Designing an antibody Fv against a Bacillus GGDEF domain protein

The target was a GGDEF domain-containing protein from Bacillus sp. AFS040349, and the sequence used may represent just one domain of it. The site under study was a patch of helices and adjoining loops, where charged side chains lay among hydrophobic ones.

Target sequence: MKMRKSKVRSMEMALMYLDIDSFKQVNDTFGHAGGDAILIEFSRRIQNSIRNKDIVCRLSGDEFVIIVSIPSDEEVVQKIASQIQVELKQPILFEHHQIRITASIGISIYNDVELTSEELIKRADNALYEVKENGKNDVTFWCDSFVNK

Starting Fv: VH: EVQLQESGPSLVKPSQTLSLTCSVTGDSISRGSWSWIRKFPGNKLEYMGYINSGGYTEYHPSLKSRISITRDTSKNQYYLQLNSVTTEDTATYYCASGSGSVWGAGTTVTVSS VL: DIVLTQSPATLSVTPGDSVSLSCRASQSVKQFLHWYQQKSHESPRLLIKYTNQRFSGIPSRFSGSGSGTDFTLSINSVETEDFGMYFCQQVDDTPYTFGGGTKLEIK

Here is the predicted structure of the unmutated complex.
């Protein structure tokens, strides 16, 4: 098996898009103070699940992105994703309430020299959409079969 | 099956440059990341640095001023250069996959006048 | 640099014993810790990835546990081929430092 070199760029990173499932319901039940508490604790648990060299950013509302730096194998990305899901099994305490949340995670991997940053983002978002369409509270990597028509 | 093999001199004089080659078979070095690690007398392991799939490198801070890791994807080889060596650089040098799943056999380099 | 301290430095056991090897980090490395075995005249062999994921082909008598700063490699019913050096490595941040090792030897 032989691959033409000019068509393959080395893998440099993975992009993980995360949404907190049913965050509107949290705000409706516990107010914006409850929603804020969830966002703070969610961010803290993500920080405890990623490597020191990885980056987490809040995009807006209940949306987060994680940038996983090299090495680019799927195993480290999958380990991070699964650890986040494990951390979320612990309820979040807010004013004598135990709040249980889950998250949907879509992942794209930069493994093609022709892949723009815009396409990498689009792929992560498409993978996230697939998780949400298939019942939420799950993780999926983008693949070619997610190309919509 | 992925295999890594180190090659280069076994003796280098102080102040010279140590140059080693890692030849990789069974996988392309254009994918993943590839590392150099050394083991000093007394069984201490030191991670020296890596080159990733995009050609970017990251080095141990104490070596940054004198280390270079490069590659030639057409030969499926990657290289270590360590400038201005001293007797403290005497060690067994290993190349390894970035995951640590595959290691070369190691090559012992003595730095001596 | 993140310092990994392994204890004990030497562990003398009889085949069939079960043992635990300790690795303590100077700061949290979360789950990003690997374990290696190195026998005399061989290169290191990856045993456990990310605290508790046994690498392909590694016997089930090897297991890893821990998190944060305290990690354990367990060997249930040591076999004669298990004698040698054991190293932990953190992969949370560069440089990806190693512990000083534990020598597992026959009693």
């Amino acid at each position: 098996m032989k691959m033409r070199k000019s068509k393959v760029r080395s893998m440099e990173m993975a992009l993980m898009y995360l949404d907190i499932d049913s965050f509107k319901q949290v705000n409706d039940t516990f107010g914006h103070a409850g929603g804020d508490a969830i966002l703070i604790e969610f961010s803290r648990r993500i920080q405890n699940s990623i490597r020191n060299k990885d980056i987490v950013c809040r995009l807006s509302g209940d949306e987060f992105v994680i940038i996983v730096s090299i090495p680019s194998d799927e195993e480290v990305v999958q380990k991070i994703a699964s650890q986040i899901q494990v951390e979320l099994k612990q309820p979040i305490l807010f004013e004598h309430h135990q709040i249980r949340i889950t998250a949907s995670i879509g992942i794209s991997i930069y493994n093609d020299v022709e892949l723009t940053s815009e396409e990498l983002i689009k792929r992560a978002d498409n993978a996230l959409y697939e998780v949400k369409e298939n019942g939420k509270n799950d993780v999926t990597f983008w693949c070619d079969s997610f190309v919509n028509k | 099956e992925v295999q890594l093999q180190e090659s280069g001199p076994s003796l280098v004089k102080p102040s010279q440059t140590l140059s080693l080659t890692c030849s990789v078979t069974g996988d392309s070095i254009s994918r993943g990341s590839w590392s150099w690690i050394r083991k000093f007398p007394g069984n201490k392991l030191e991670y020296m640095g890596y080159i990733n799939s995009g050609g970017y490198t990251e080095y141990h801070p104490s070596l940054k001023s004198r280390i270079s890791i490069t590659r030639d994807t057409s030969k499926n080889q990657y290289y270590l250069q360590l400038n201005s060596v001293t007797t403290e650089d005497t060690a067994t040098y290993y190349c390894a996959s970035g995951s640590g799943s595959v290691w070369g056999a190691g090559t012992t380099v003595t730095v001596s006048s | 640099d993140i310092v990994l301290t392994q204890s004990p430095a030497t562990l003398s056991v009889t085949p069939g014993d079960s043992v635990s090897l300790s690795c303590r980090a100077s700061q949290s490395v979360k789950q990003f810790l690997h374990w290696y075995q190195q026998k005399s005249h061989e290169s290191p062999r990856l045993l456990i990835k990310y605290t508790n994921q046994r690498f392909s082909g590694i016997p089930s008598r090897f297991s890893g546990s821990g998190s944060g700063t305290d990690f354990t490699l367990s060997i249930n019913s040591v076999e004669t081929e298990d004698f040698g050096m054991y190293f932990c490595q953190q992969v949370d941040d560069t440089p990806y430092t190693f512990g000083g090792g534990t020598k597992l030897e026959i009693k």

All structures and binding outcomes described here came from a predictive model, and none was measured. Binder residues carry the label HC (heavy chain) or LC (light chain), while unlabelled residues belong to the target. Numbering runs sequentially along each chain and follows no antibody scheme.

At the start, the LC lay against the helical residues Glu75, Lys79 and Gln83 and the stretch from Asn48 to Lys53, while the HC reached Ser10, Lys53 and Ile70. Each mutant was built on the best design so far, the incumbent, and compared with it.

The first mutant changed LC Tyr50 to Arg in CDR-L2, where the ring had rested against Glu75, Val76 and Lys79. It ranked far worse and was dropped. The model could not place this Fv with confidence, so no new contacts could be read. Plausibly the site missed the flat ring, and a positive charge was unwelcome near Lys79.

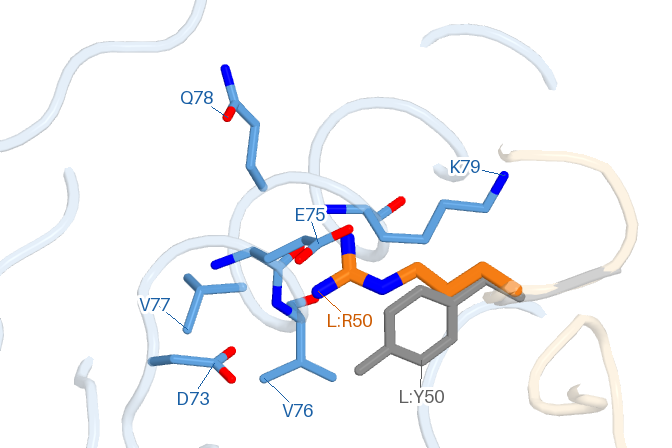
LC Tyr50 to Arg, laid onto the earlier design's pose near Glu75, Val76 and Lys79, with the old side chain gray, the new one orange and target residues blue. Dashes in these pictures mark polar contacts in a single prediction; some don't hold up in repeat predictions, and the text doesn't count them.

In CDR-L3, LC Tyr96 to Met replaced a residue that hydrogen-bonded to Lys53. Predicted binding was essentially unchanged, and the incumbent stayed. Methionine made no lasting contact with the target, which suggested that this hydrogen bond had contributed little.

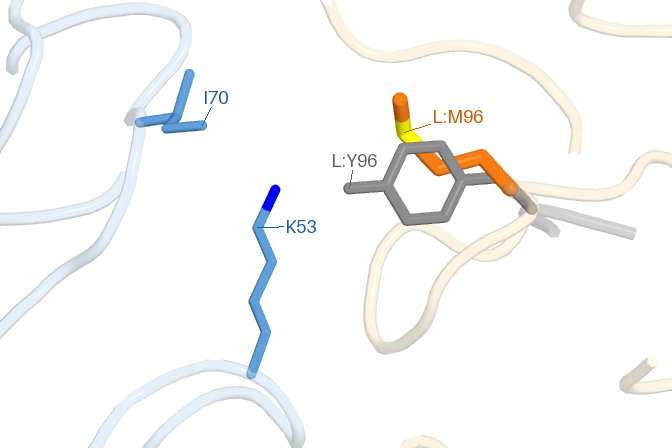
LC Tyr96 to Met, with Lys53 and Ile70.

LC Gln53 to Glu altered a CDR-L2 residue that only grazed Glu75 and Lys79. The mutation was predicted to strengthen binding, and this design became the incumbent. The glutamate formed a salt bridge with Lys79, the likely source of the gain, since it added a complementary charge with little change in shape. Elsewhere, LC Gln31 gained a hydrogen bond to the Ser49 backbone, and LC Asp92 met Arg51.

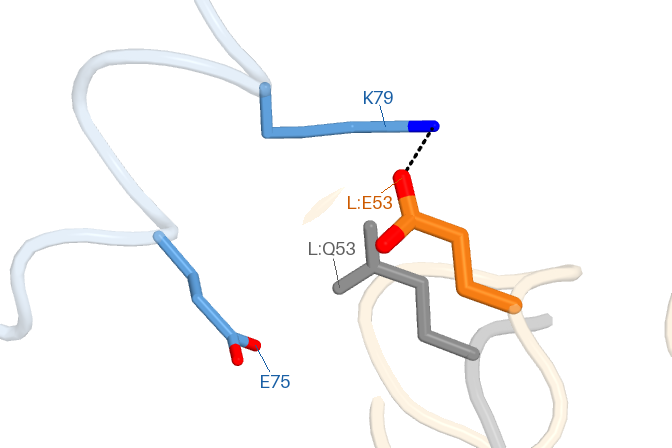
LC Gln53 to Glu, with Glu75 and Lys79.

Next came LC Thr94 to Ile, at a CDR-L3 position in faint contact with Lys53. The mutant ranked about level and was not kept. Isoleucine found no consistent partner, and LC Asp92 lost its packing against Arg51 and Asn52. The extra hydrophobic bulk apparently had nothing to cover.

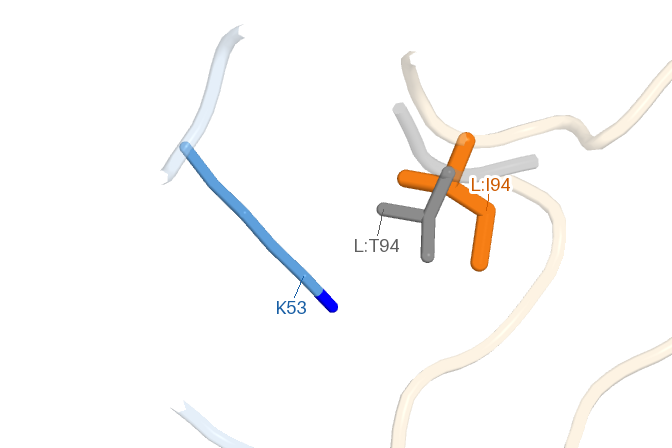
LC Thr94 to Ile, with Lys53.

LC Asp92 to Arg reversed the charge of a residue that lay against Arg51 and Asn52 and hydrogen-bonded to the Asn52 backbone. By the model, this mutant was far less likely to bind, and it was discarded. No reliable pose emerged. A long, positive side chain was probably a poor neighbor for a loop bearing Arg51 and Lys53.

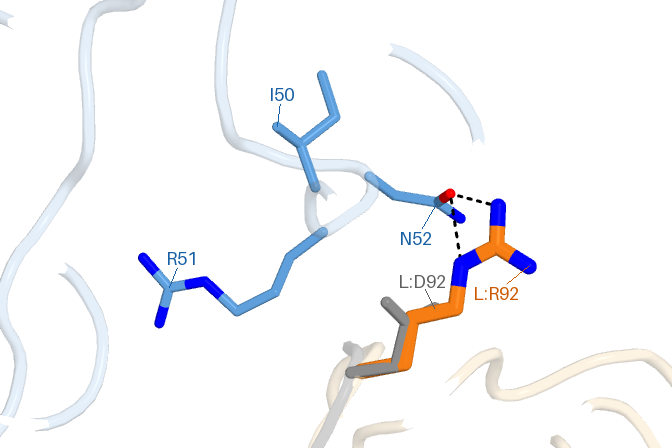
LC Asp92 to Arg, with Ile50, Arg51 and Asn52.

Back in CDR-L2, LC Asn52 to Asp modified a hydrogen-bond partner of Lys79. The ranking hardly moved, so the asparagine remained. The hydrogen bond did become a salt bridge, but LC Glu53 already paired with that lysine, and another acid may have had little to add.

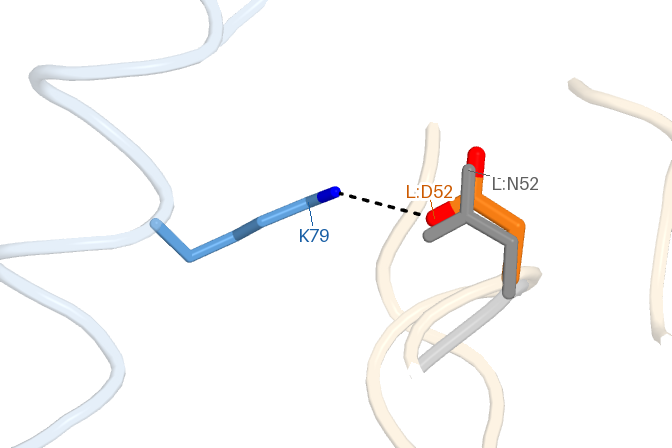
LC Asn52 to Asp, with Lys79.

In CDR-L1, LC Gln31 to Lys replaced a residue that hydrogen-bonded to the Ser49 backbone and leaned on Lys79 and Gln83. The model predicted weaker binding, and the mutation was rejected. The new lysine only brushed Lys79 and Gln83, although HC Ser33 picked up a contact with Ser72. Repulsion from Lys79 could explain the looser fit.

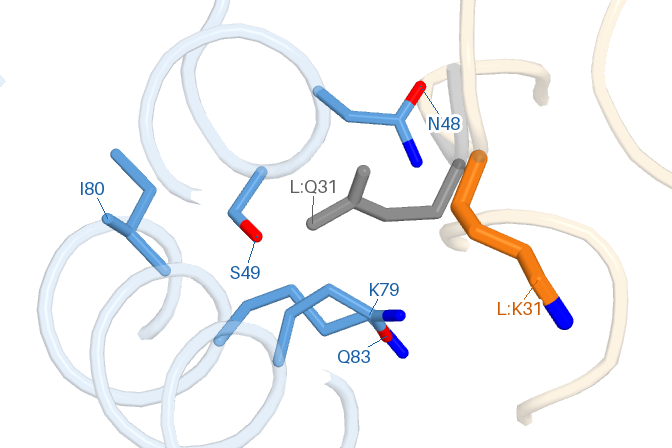
LC Gln31 to Lys, with Ser49, Lys79 and Gln83.

LC Gln31 to Phe tested the same position, with the same contacts to Ser49, Lys79 and Gln83 at stake. This mutant ranked better and took over as incumbent. The ring lay against all three residues, without the hydrogen bond. Lysine and glutamine have greasy stems beneath their polar tips, and covering these was probably worth more than the lost bond.

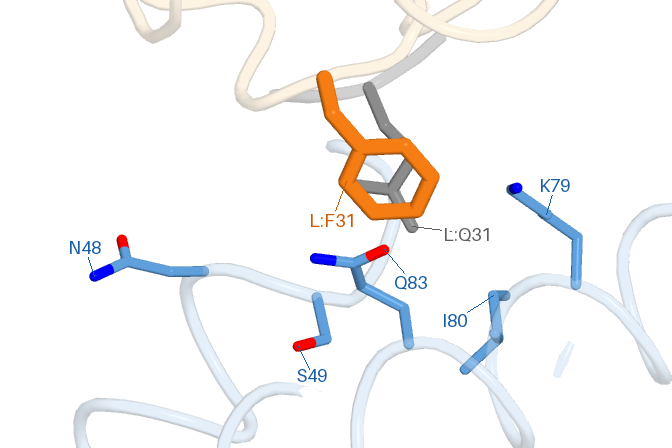
LC Gln31 to Phe, with Ser49, Lys79 and Gln83.

HC Glu58 to Leu, in CDR-H2, changed a residue that formed a salt bridge with Lys53. Binding was predicted to strengthen, and the leucine was carried forward. It made no persistent target contact itself, but Lys53 now formed a salt bridge with LC Asp93 and a hydrogen bond with LC Thr94. Removing the glutamate may have freed the lysine for better partners.

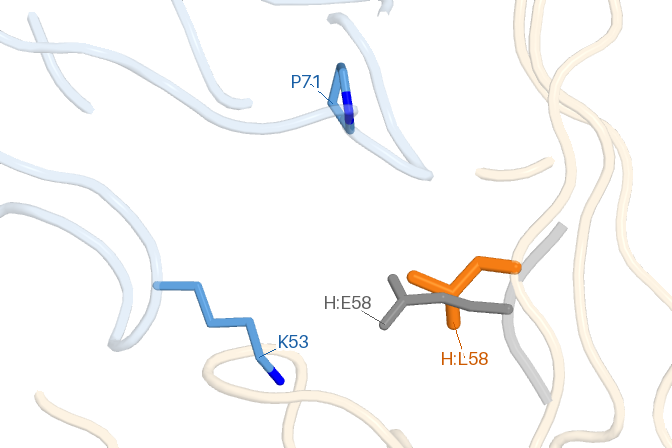
HC Glu58 to Leu, with Lys53 and Pro71.

The next mutant combined HC Gly54 to Leu in CDR-H2 with HC Gly98 to Val in CDR-H3. The former glycine had only skimmed Glu12, and the latter had no regular partner. The pair ranked better and became the incumbent. HC Leu54 settled against the loop of Tyr110, Asn111, Asp112 and Val113, HC Val98 met Pro71, and HC Ser33 gained a backbone hydrogen bond to Asp73. Both new side chains probably buried more surface, but the gain could not be divided between them.

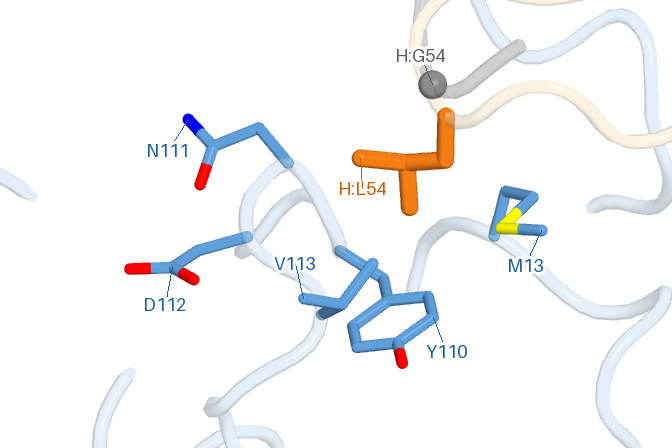
HC Gly54 to Leu, with Met13 and the loop from Tyr110 to Val113.

HC Leu54 to Ala was then paired with LC Phe31 to Gln. The leucine had covered Tyr110 through Val113, and the phenylalanine Ser49, Lys79 and Gln83. Predicted binding fell sharply, and the incumbent held. Alanine made only glancing contact with Arg9 and Ser10, while glutamine kept the ring's neighbors and hydrogen-bonded to the Ser49 backbone. The backbone bond from HC Ser33 to Asp73 vanished. Reduced hydrophobic contact at either position could have been responsible.

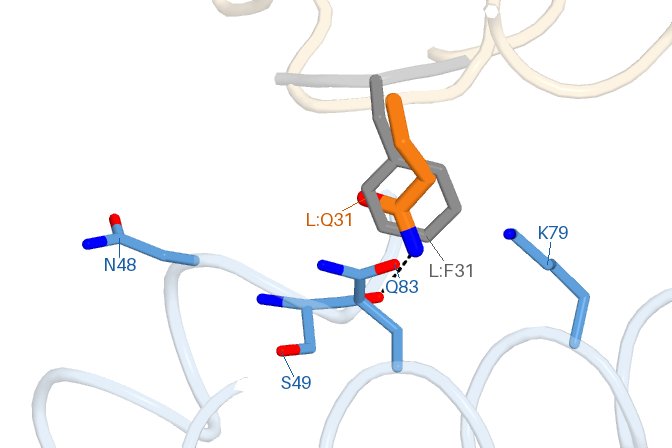
LC Phe31 to Gln, with Ser49, Lys79 and Gln83.

A related mutant joined HC Leu54 to Gly with LC Phe31 to Gln, replacing the same residues at the Tyr110 loop and at Ser49, Lys79 and Gln83. It ranked far worse and was set aside. Glycine had no stable contact, glutamine just reached Gln83, and HC Ser33 again lost its backbone bond to Asp73. The two mutations' effects could not be separated here either.

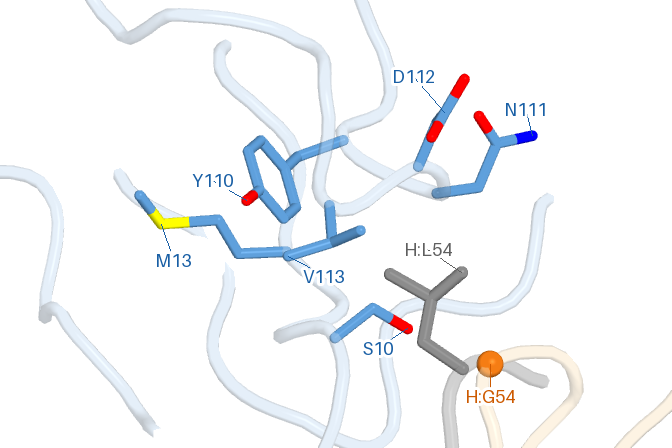
HC Leu54 to Gly, with Ser10, Met13 and the loop from Tyr110 to Val113.

LC Phe32 to Gln replaced a CDR-L1 ring nestled among Ser49, Ile50, Arg51 and Ile80. The model judged binding much less likely, so the phenylalanine stayed. Glutamine retained only Arg51, and LC Tyr50 lost a hydrogen bond to Glu75. A polar amide was presumably a poor filler for a spot lined by isoleucines.

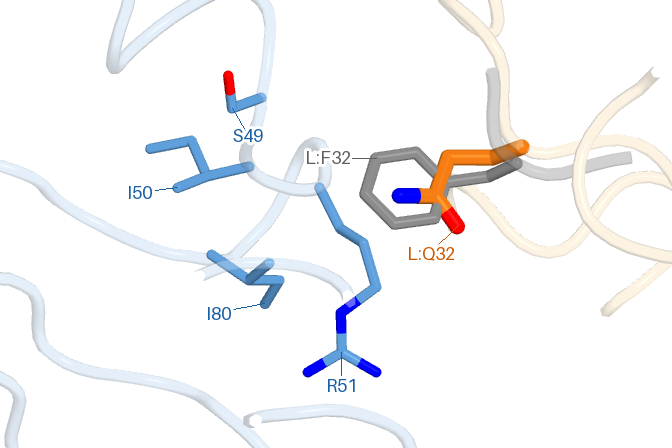
LC Phe32 to Gln, with Ser49, Ile50, Arg51 and Ile80.

LC Tyr50 to Phe removed the hydroxyl from a residue that by now hydrogen-bonded to Glu75 and lay against Glu75 and Lys79. The mutant ranked worse and was not adopted. The ring kept its packing, but the hydrogen bond disappeared, as did the backbone bond from HC Ser33 to Asp73. With the larger loss for arginine earlier, this suggested that both ring and hydroxyl were useful.

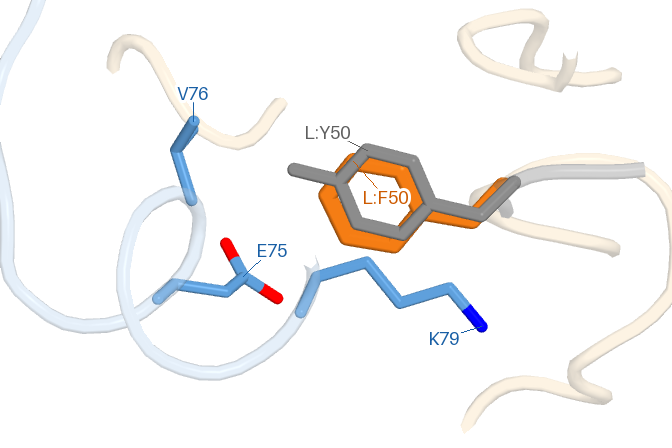
LC Tyr50 to Phe, with Glu75, Val76 and Lys79.

LC Phe31 to Gln was also made alone, exchanging the ring that covered Ser49, Lys79 and Gln83. It was predicted to weaken binding greatly, and the incumbent stood. Glutamine touched the same residues and bonded to the Ser49 backbone, but hydrogen bonds from HC Ser33 to Asp73 and from LC Tyr50 to Glu75 were lost. New contacts of HC Leu54 with Ser10 and LC Tyr50 with Val76 did not compensate. The ring may therefore have steadied the whole pose. Because this reversion sufficed for a large drop, the two double mutants containing it did not establish how much HC Leu54 mattered.

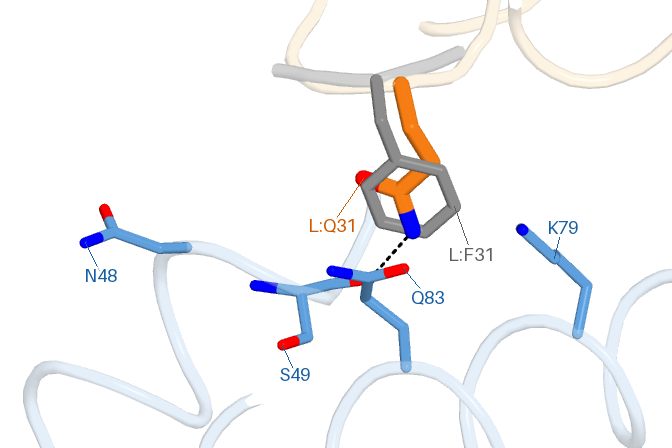
LC Phe31 to Gln, with Asn48, Ser49, Lys79 and Gln83.

The best design overall carried LC Gln31 to Phe, LC Gln53 to Glu, HC Gly54 to Leu, HC Glu58 to Leu and HC Gly98 to Val. It ranked far better than the start, and its interface was predicted with confidence.

Final Fv: VH: EVQLQESGPSLVKPSQTLSLTCSVTGDSISRGSWSWIRKFPGNKLEYMGYINSLGYTLYHPSLKSRISITRDTSKNQYYLQLNSVTTEDTATYYCASVSGSVWGAGTTVTVSS VL: DIVLTQSPATLSVTPGDSVSLSCRASQSVKFFLHWYQQKSHESPRLLIKYTNERFSGIPSRFSGSGSGTDFTLSINSVETEDFGMYFCQQVDDTPYTFGGGTKLEIK

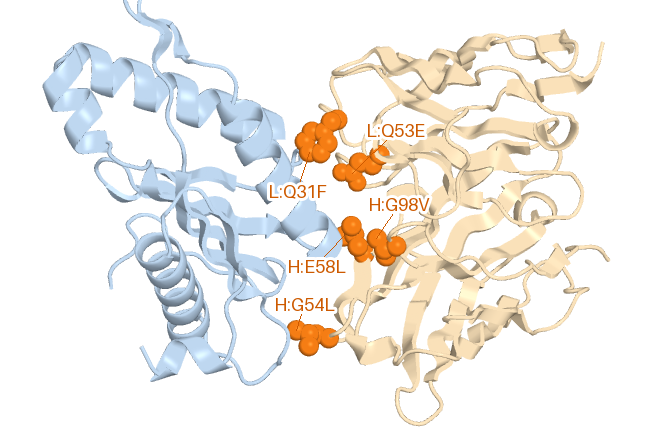
The final complex, with the target pale blue, the binder pale orange and side chains that differ from the start as orange spheres.

The predictions favored an aromatic core on the LC: LC Phe31 across Ser49, Lys79 and Gln83, LC Phe32 against Ile50 and Ile80, and LC Tyr50 offering its hydroxyl to Glu75. Around that core they favored acids facing basic residues, with LC Glu53 at Lys79 and LC Asp92 and LC Asp93 along the loop from Arg51 to Lys53. On the HC they preferred leucine to glutamate at position 58 and, as a pair, hydrophobic side chains at position 54 by the Tyr110 loop and position 98 by Pro71.

Another acid at LC 52, or a hydrophobic substitution at LC 94 or LC 96, brought no predicted benefit. The changes to avoid, by the model, were positive charges at LC 31, LC 50 and LC 92, glutamine in place of either CDR-L1 phenylalanine, and loss of the LC Tyr50 hydroxyl.